The target was the uncharacterized protein MT3158 from Mycobacterium tuberculosis.

Target sequence: MVRETRVRVARVYEDIDPDDGQRVLVDRIWPHGIRKDDQRVGIWCKDVAPSKELREWYHHQPERFDEFASRYQEELHDSAALAELRKLTGRSVVTPVTATRHVARSHAAVLAQLLNGR

Starting antibody Fv, with VH and VL each numbered sequentially: VH: QVQLVQSGAEVKKPGASVKVSCKASGYEFTDSASHWVRQAPGQGLEWMGYINSTRLRTKYAQNFQDRVTMTRDTSISTAYMELSRLRSDDTAVYYCARVSHNIEFLNLAYWGQGTTVTVSS VL: DIVMSQSPSSLSASVGDRVTITCKSSQSVYFSNIKKNFLAWYQQKPGKSPKLLIYWGKDRASGVPDRFSGSGSGTDFTLTISSLQPEDFATYYCQQAMYKYTFGQGTKLEIK

Predicted starting complex, target first:
Amino acid sequence: MVRETRVRVARVYEDIDPDDGQRVLVDRIWPHGIRKDDQRVGIWCKDVAPSKELREWYHHQPERFDEFASRYQEELHDSAALAELRKLTGRSVVTPVTATRHVARSHAAVLAQLLNGR
Amino acid sequence: QVQLVQSGAEVKKPGASVKVSCKASGYEFTDSASHWVRQAPGQGLEWMGYINSTRLRTKYAQNFQDRVTMTRDTSISTAYMELSRLRSDDTAVYYCARVSHNIEFLNLAYWGQGTTVTVSS
Amino acid sequence: DIVMSQSPSSLSASVGDRVTITCKSSQSVYFSNIKKNFLAWYQQKPGKSPKLLIYWGKDRASGVPDRFSGSGSGTDFTLTISSLQPEDFATYYCQQAMYKYTFGQGTKLEIK
Repeated sequence: MVRETRVRVARVYEDIDPDDGQRVLVDRIWPHGIRKDDQRVGIWCKDVAPSKELREWYHHQPERFDEFASRYQEELHDSAALAELRKLTGRSVVTPVTATRHVARSHAAVLAQLLNGR
Repeated sequence: QVQLVQSGAEVKKPGASVKVSCKASGYEFTDSASHWVRQAPGQGLEWMGYINSTRLRTKYAQNFQDRVTMTRDTSISTAYMELSRLRSDDTAVYYCARVSHNIEFLNLAYWGQGTTVTVSS
Repeated sequence: DIVMSQSPSSLSASVGDRVTITCKSSQSVYFSNIKKNFLAWYQQKPGKSPKLLIYWGKDRASGVPDRFSGSGSGTDFTLTISSLQPEDFATYYCQQAMYKYTFGQGTKLEIK
């Protein structure tokens, strides 16, 4: 039986694509240049974002990504915000979106892998 | 102001390929998709596909799937559409178009001037 | 793929007339996640690029006169020009963006 990915990732600034299903902003801080009624955001789930301490430690250094992902997953243990995201994946494709320039090495990419995995 | 400027007219023989360019200005190129739409003489608009500038993702209309390639060069804010194995019924005006990031999305608000491609023996 | 059917294919009208053009999609173009219809209307004059008139089924693009209005939902959509002006003689296209992009075949509006 073939399993298909139901969780994708994108930058918040990308054009709306219906293939994204439900877009969910996973940044703690509202993106620069995005109006409050901008439909690209979808749902704002700021409480799933990594802690300030972890984000500052990571500082988008590529060599730290594997450790960042591990520590972020530990922060998400028993997270109510993550549980809300999992409920959404049961009903549609979900796309975490972030203002982060390098999406593949972002917390949004970690979330997408988590939601597609277990 | 946003402008899309396309390359000039082309005359090709059947079996050849054509590559049309579309240079964007006054717009952040990397966050929005470039769409391609053609119009044969006396006919309607036909969507060919797009390339997403940020994720390098392409989506093509089914009837162009195995003949079209869309690429981009972000360093010069330019999108490209290449159509191979040309036939006489590929004679058309080819437009590039983009979504406005300042309005509600999925609308093609900006259009290039069109590039006439003529395929004849 | 979603097929877009416009009606009529052409019509003749006079300045001042009220004109209605319909567009029917083979599948719903309503996207419940953002509660919008992924349907747009374009105007095209001979030798010119298309111009966006209406997006999300009913919203006018910037600079579009208020005599242009869109209505409908799901599969059935209407473009109305409430009082036709000389500059409105053109070809009109509907377009869906719910699954890839598909244009209607066009409606040519001519002066009577």

Every structure and binding outcome here was predicted by computer, and none was measured.

## Candidate 1: VH E104G

The swap VH E104G weakened predicted binding. Glu104 had no consistent target contact, yet with glycine the binder could not be placed reliably. Lost contacts do not explain this, though glycine may have made CDR-H3 too flexible. The starting design remained the baseline.

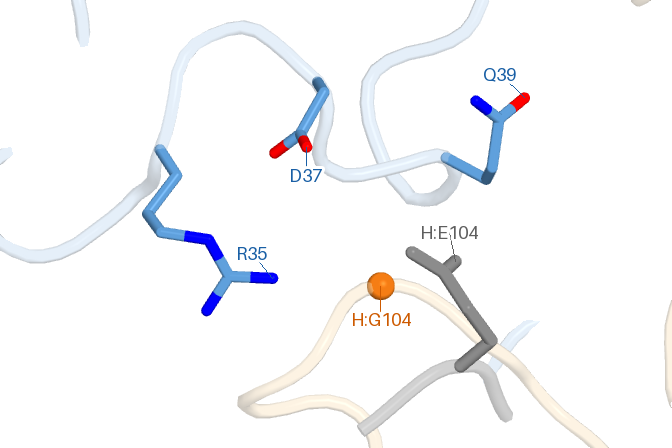
VH E104G with target Arg35, Asp37 and Gln39; the old side chain is gray, the new one orange and the target residues blue. In every panel, a dashed line is a polar contact in that particular model; the discussion ignores those that don't recur across predictions.

## Candidate 2: VH L106H

VH L106H brought a predicted gain and became the baseline. In CDR-H3, leucine had rested against target Ile16 and Pro18. Histidine still touched Ile16 and also hydrogen-bonded to its backbone, while VL Ile34 settled against target Ile16 and Gln39. A ring that can both pack and hydrogen-bond probably suits this partly polar loop.

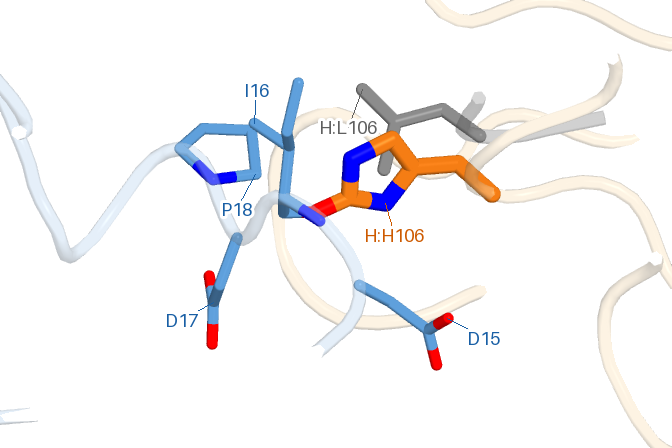
VH L106H beside target Asp15, Ile16, Asp17 and Pro18.

## Candidate 3: VH T58I+E104I and VL I34H

Combining VH T58I+E104I with VL I34H caused a large predicted loss. VH Thr58 and Glu104 had lacked steady partners, whereas VL Ile34 in CDR-L1 had leaned on target Ile16 and Gln39. No dependable pose emerged. Disturbing that packing is a plausible cause, but the swaps cannot be separated.

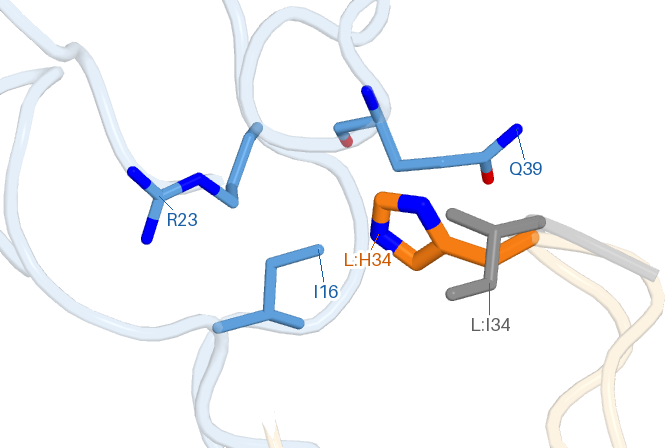
VL I34H with target Ile16, Arg23 and Gln39.

## Candidate 4: VH E28D+V99S+E104I

With VH E28D+V99S+E104I, predicted affinity increased slightly, and all three swaps entered the baseline. VH position 28 stayed out of regular contact. In CDR-H3, Ser99 hydrogen-bonded to target Asp15, which valine had only touched, and Ile104 found new packing against target Ile16, Gln39 and Arg40. A hydroxyl suits a carboxylate and isoleucine suits a nonpolar neighbor, although no single swap can claim the gain.

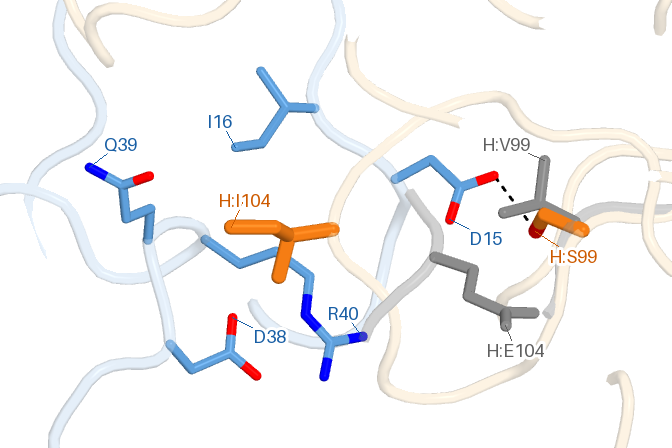
VH E104I and V99S with target Asp15, Ile16, Gln39 and Arg40, the old binder overlaid on the new pose.

## Candidate 5: VL N33L

VL N33L left predicted binding about the same, so the baseline stood. Asparagine's hydrogen bond from CDR-L1 to the backbone of target Gly21 gave way to leucine packing against Gly21 and Gln22. That packing, or small rearrangements around CDR-H2, may have offset the missing bond.

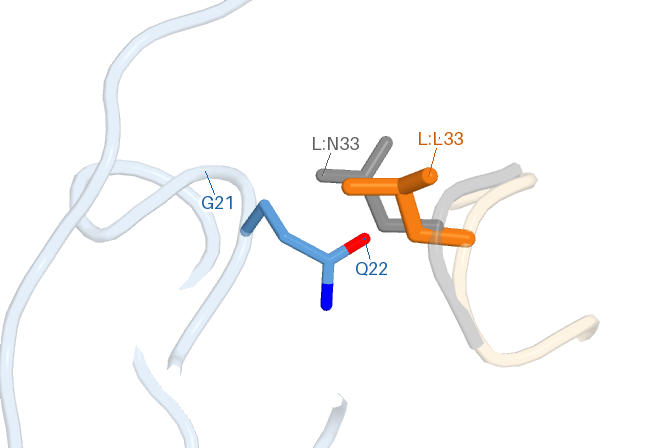
VL N33L beside target Gly21 and Gln22.

## Candidate 6: VH N52V and VL N33K

VH N52V with VL N33K was predicted to destabilize the complex and was dropped. VH Asn52 had hydrogen-bonded to target Glu14, and VL Asn33 to the Gly21 backbone; their replacements merely touched those residues. VH Arg57 also lost its salt bridge to target Asp17. Since candidate 5 tolerated losing the Gly21 bond, the cost may lie in CDR-H2 or in the added lysine.

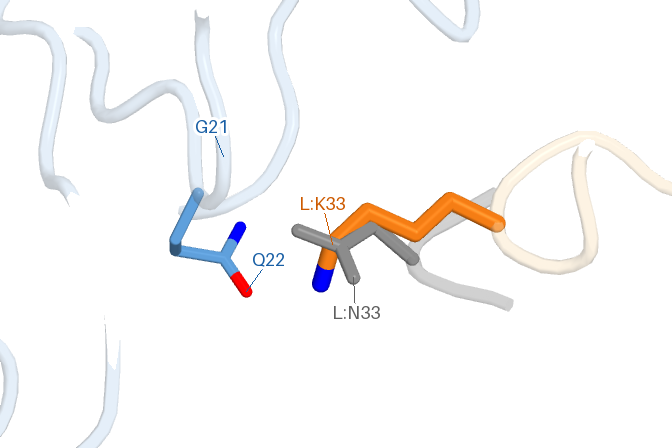
VL N33K beside target Gly21 and Gln22.

## Candidate 7: VH D31K

Predicted binding was far weaker after VH D31K. Asp31 in CDR-H1 had formed a salt bridge with target Arg11 and lain against Arg11 and Tyr13. With lysine, the binder had no convincing placement. Reversing the charge probably turned attraction to Arg11 into repulsion.

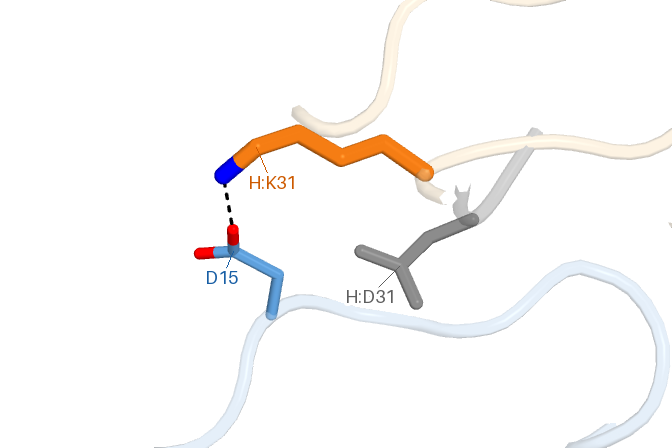
VH D31K with target Asp15, the old binder overlaid on the new pose.

## Candidate 8: VH R55S and VL M98L

Pairing VH R55S with VL M98L made little difference to predicted affinity, and neither was kept. Arg55 in CDR-H2 had formed salt bridges with target Glu14 and Asp20, bonded to the Val9 backbone and touched Ala10. Serine instead hydrogen-bonded to Glu14, while VL Leu98 preserved methionine's contact with target Pro18. The pose shifted, bringing VH Asp28 and Thr30 to target Arg101, which perhaps compensated for arginine's lost reach.

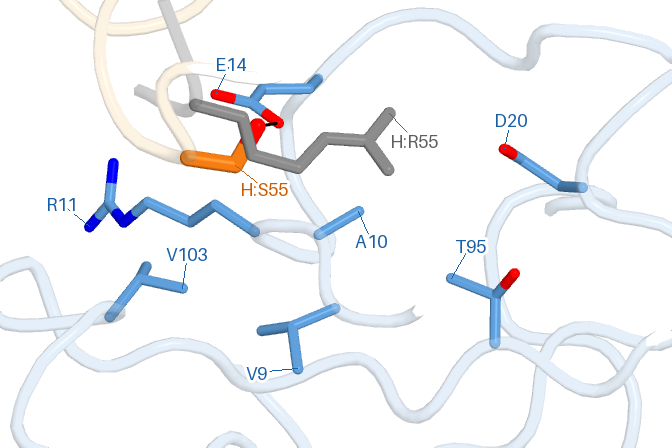
VH R55S with target residues including Val9, Ala10, Glu14 and Asp20.

## Candidate 9: VL I34L

VL I34L was essentially neutral for predicted binding, leaving the baseline in place. Leucine covered target Ile16 and Gln39 as isoleucine had, though without the backbone hydrogen bond to Gln39. Either aliphatic shape seemed to fit.

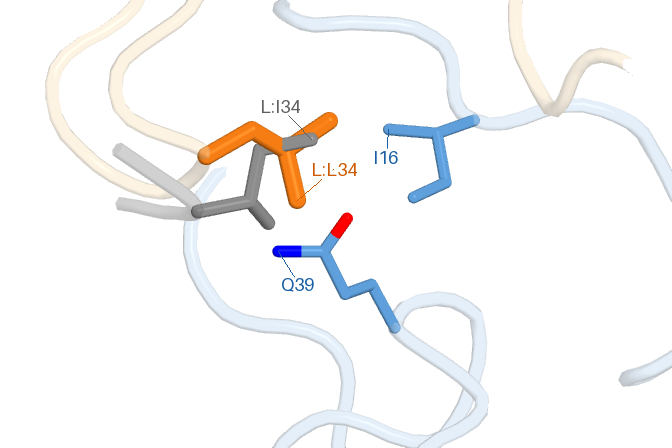
VL I34L with target Ile16 and Gln39.

## Candidate 10: VH F105R

Predicted affinity decreased with VH F105R. Phe105 in CDR-H3 had originally contacted target Ile16, Asp38 and Arg40, but in this baseline it only grazed Asp15. Arginine did likewise, forming no salt bridge, so the local contacts explain little. The cost may have been indirect: VH Thr54 lost its hydrogen bond to target Glu14, and VH Arg57 its salt bridge to Asp17.

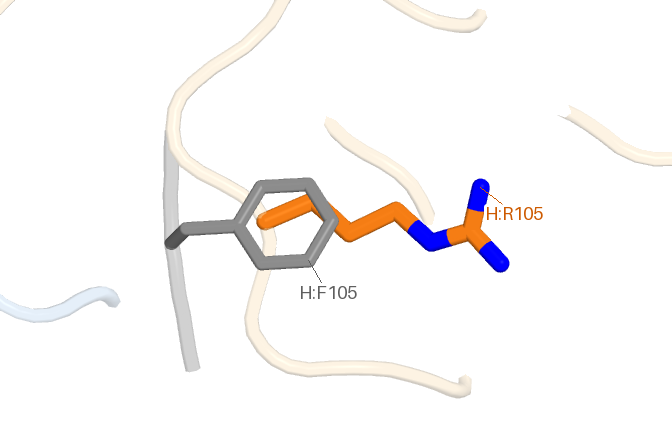
VH F105R, with no target residue near enough to draw.

## Candidate 11: VH T30L+S32H+R55S

VH T30L+S32H+R55S was predicted to destabilize the complex severely. Thr30 and Ser32 in CDR-H1 had no persistent contacts in the baseline, Arg55 had its network around target Glu14, and the new pose was too uncertain to read. Because R55S was tolerated in candidate 8, the bulkier CDR-H1 residues are the likelier culprits, possibly by disturbing VH Asp31 between them.

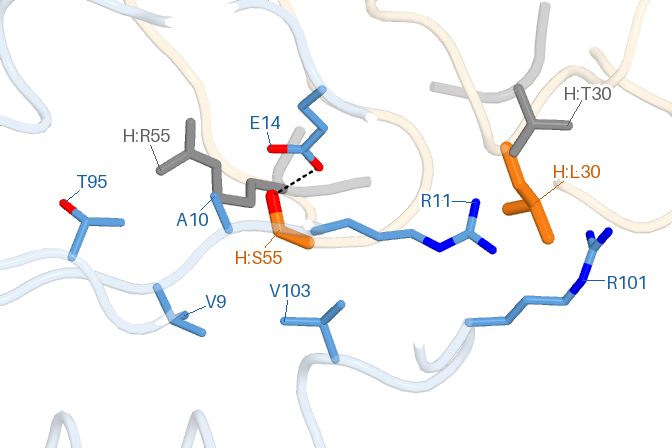
VH R55S and T30L with target residues including Arg11, Glu14 and Arg101.

## Candidate 12: VH R55S+T58I

VH R55S+T58I produced a large predicted gain and became the baseline. Ser55 replaced arginine's network with a hydrogen bond to target Glu14, while Ile58, like threonine, made no lasting contact. Elsewhere, VL Phe38 met target Ile16, VL Tyr99 met Asp19, and VL Tyr101 hydrogen-bonded to Asp17. Hydrogen bonds from VH Asn52, VH Thr54 and VL Asn33 disappeared.

The pair may have reshaped CDR-H2 so that VL sat better on the target. Neither swap was tested alone, and each had also appeared in a combination with a large predicted loss.

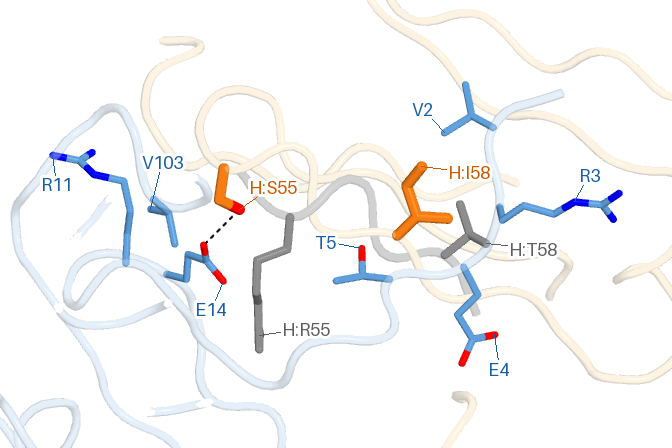
VH R55S+T58I with target residues including Val2 to Thr5, Arg11 and Glu14.

## Candidate 13: VL A97I

Predicted binding held roughly level with VL A97I, which was not adopted. Both alanine and isoleucine in CDR-L3 only brushed target Pro18, so the extra bulk apparently found little to grip. Other contacts traded places: VH Lys59 gained a salt bridge to target Asp20, while VL Ile34 lost its backbone bond to Gln39.

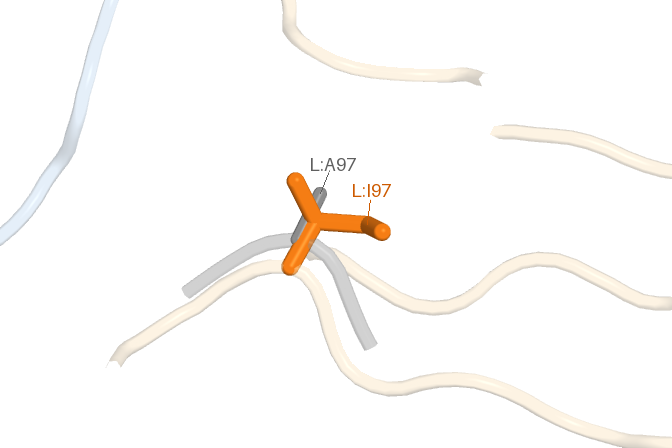
VL A97I, with no target residue close enough to show.

## Candidate 14: VH I58L

VH I58L probably weakened predicted binding, and the baseline kept isoleucine. Neither residue engaged the target steadily, although VL Ile34 lost its backbone hydrogen bond to target Gln39. Isoleucine's branching might help shape CDR-H2, but the contacts leave the cause open.

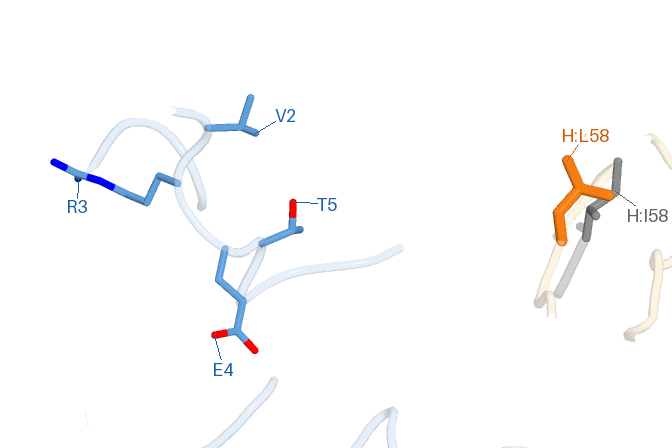
VH I58L with target Val2, Arg3, Glu4 and Thr5.

## What the predictions favored

The best design was candidate 12, carrying VH E28D+R55S+T58I+V99S+E104I+L106H with VL unchanged. Its predicted binding was far stronger than the starting design's, and its interface was modelled with moderate confidence.

Final sequence: VH: QVQLVQSGAEVKKPGASVKVSCKASGYDFTDSASHWVRQAPGQGLEWMGYINSTSLRIKYAQNFQDRVTMTRDTSISTAYMELSRLRSDDTAVYYCARSSHNIIFHNLAYWGQGTTVTVSS VL: DIVMSQSPSSLSASVGDRVTITCKSSQSVYFSNIKKNFLAWYQQKPGKSPKLLIYWGKDRASGVPDRFSGSGSGTDFTLTISSLQPEDFATYYCQQAMYKYTFGQGTKLEIK

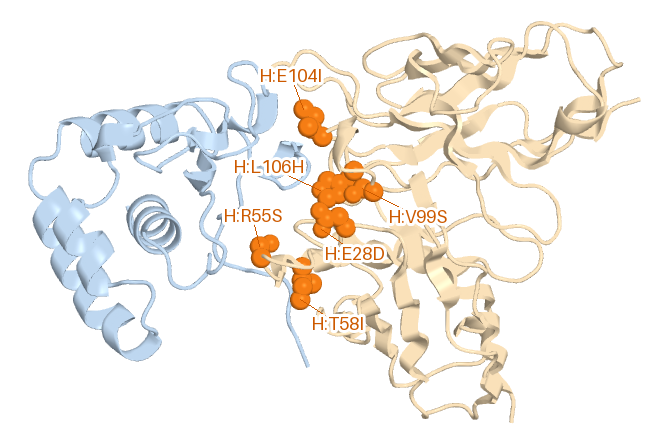
The whole final complex, with the target pale blue, the binder pale orange and side chains that differ from the start as orange spheres.

The predictions favored a binder matched to the target loop from Arg11 to Asp20. That meant an acid at VH 31 facing Arg11, and basic residues at VH 57 and 59 facing Asp17, Asp19 and Asp20. Hydrogen-bonding side chains served the loop's acids too: VH Ser55 for Glu14, VH Ser99 for Asp15, and VH Tyr50, VH His106 and VL Tyr101 for Asp17. Target Ile16 and Pro18 took nonpolar cover from VH Ile104 and from VL Phe31, Ile34, Phe38 and Met98. VH Ser55 brought a predicted gain only alongside Ile58, so the two are best kept together.

Among single swaps, the predictions argued most strongly against lysine at VH 31, and also against glycine at VH 104, arginine at VH 105 and probably leucine at VH 58. Bulkier residues at VH 30 and 32, valine at VH 52, lysine at VL 33 and histidine at VL 34 also deserve caution, though their predicted losses came only in combinations.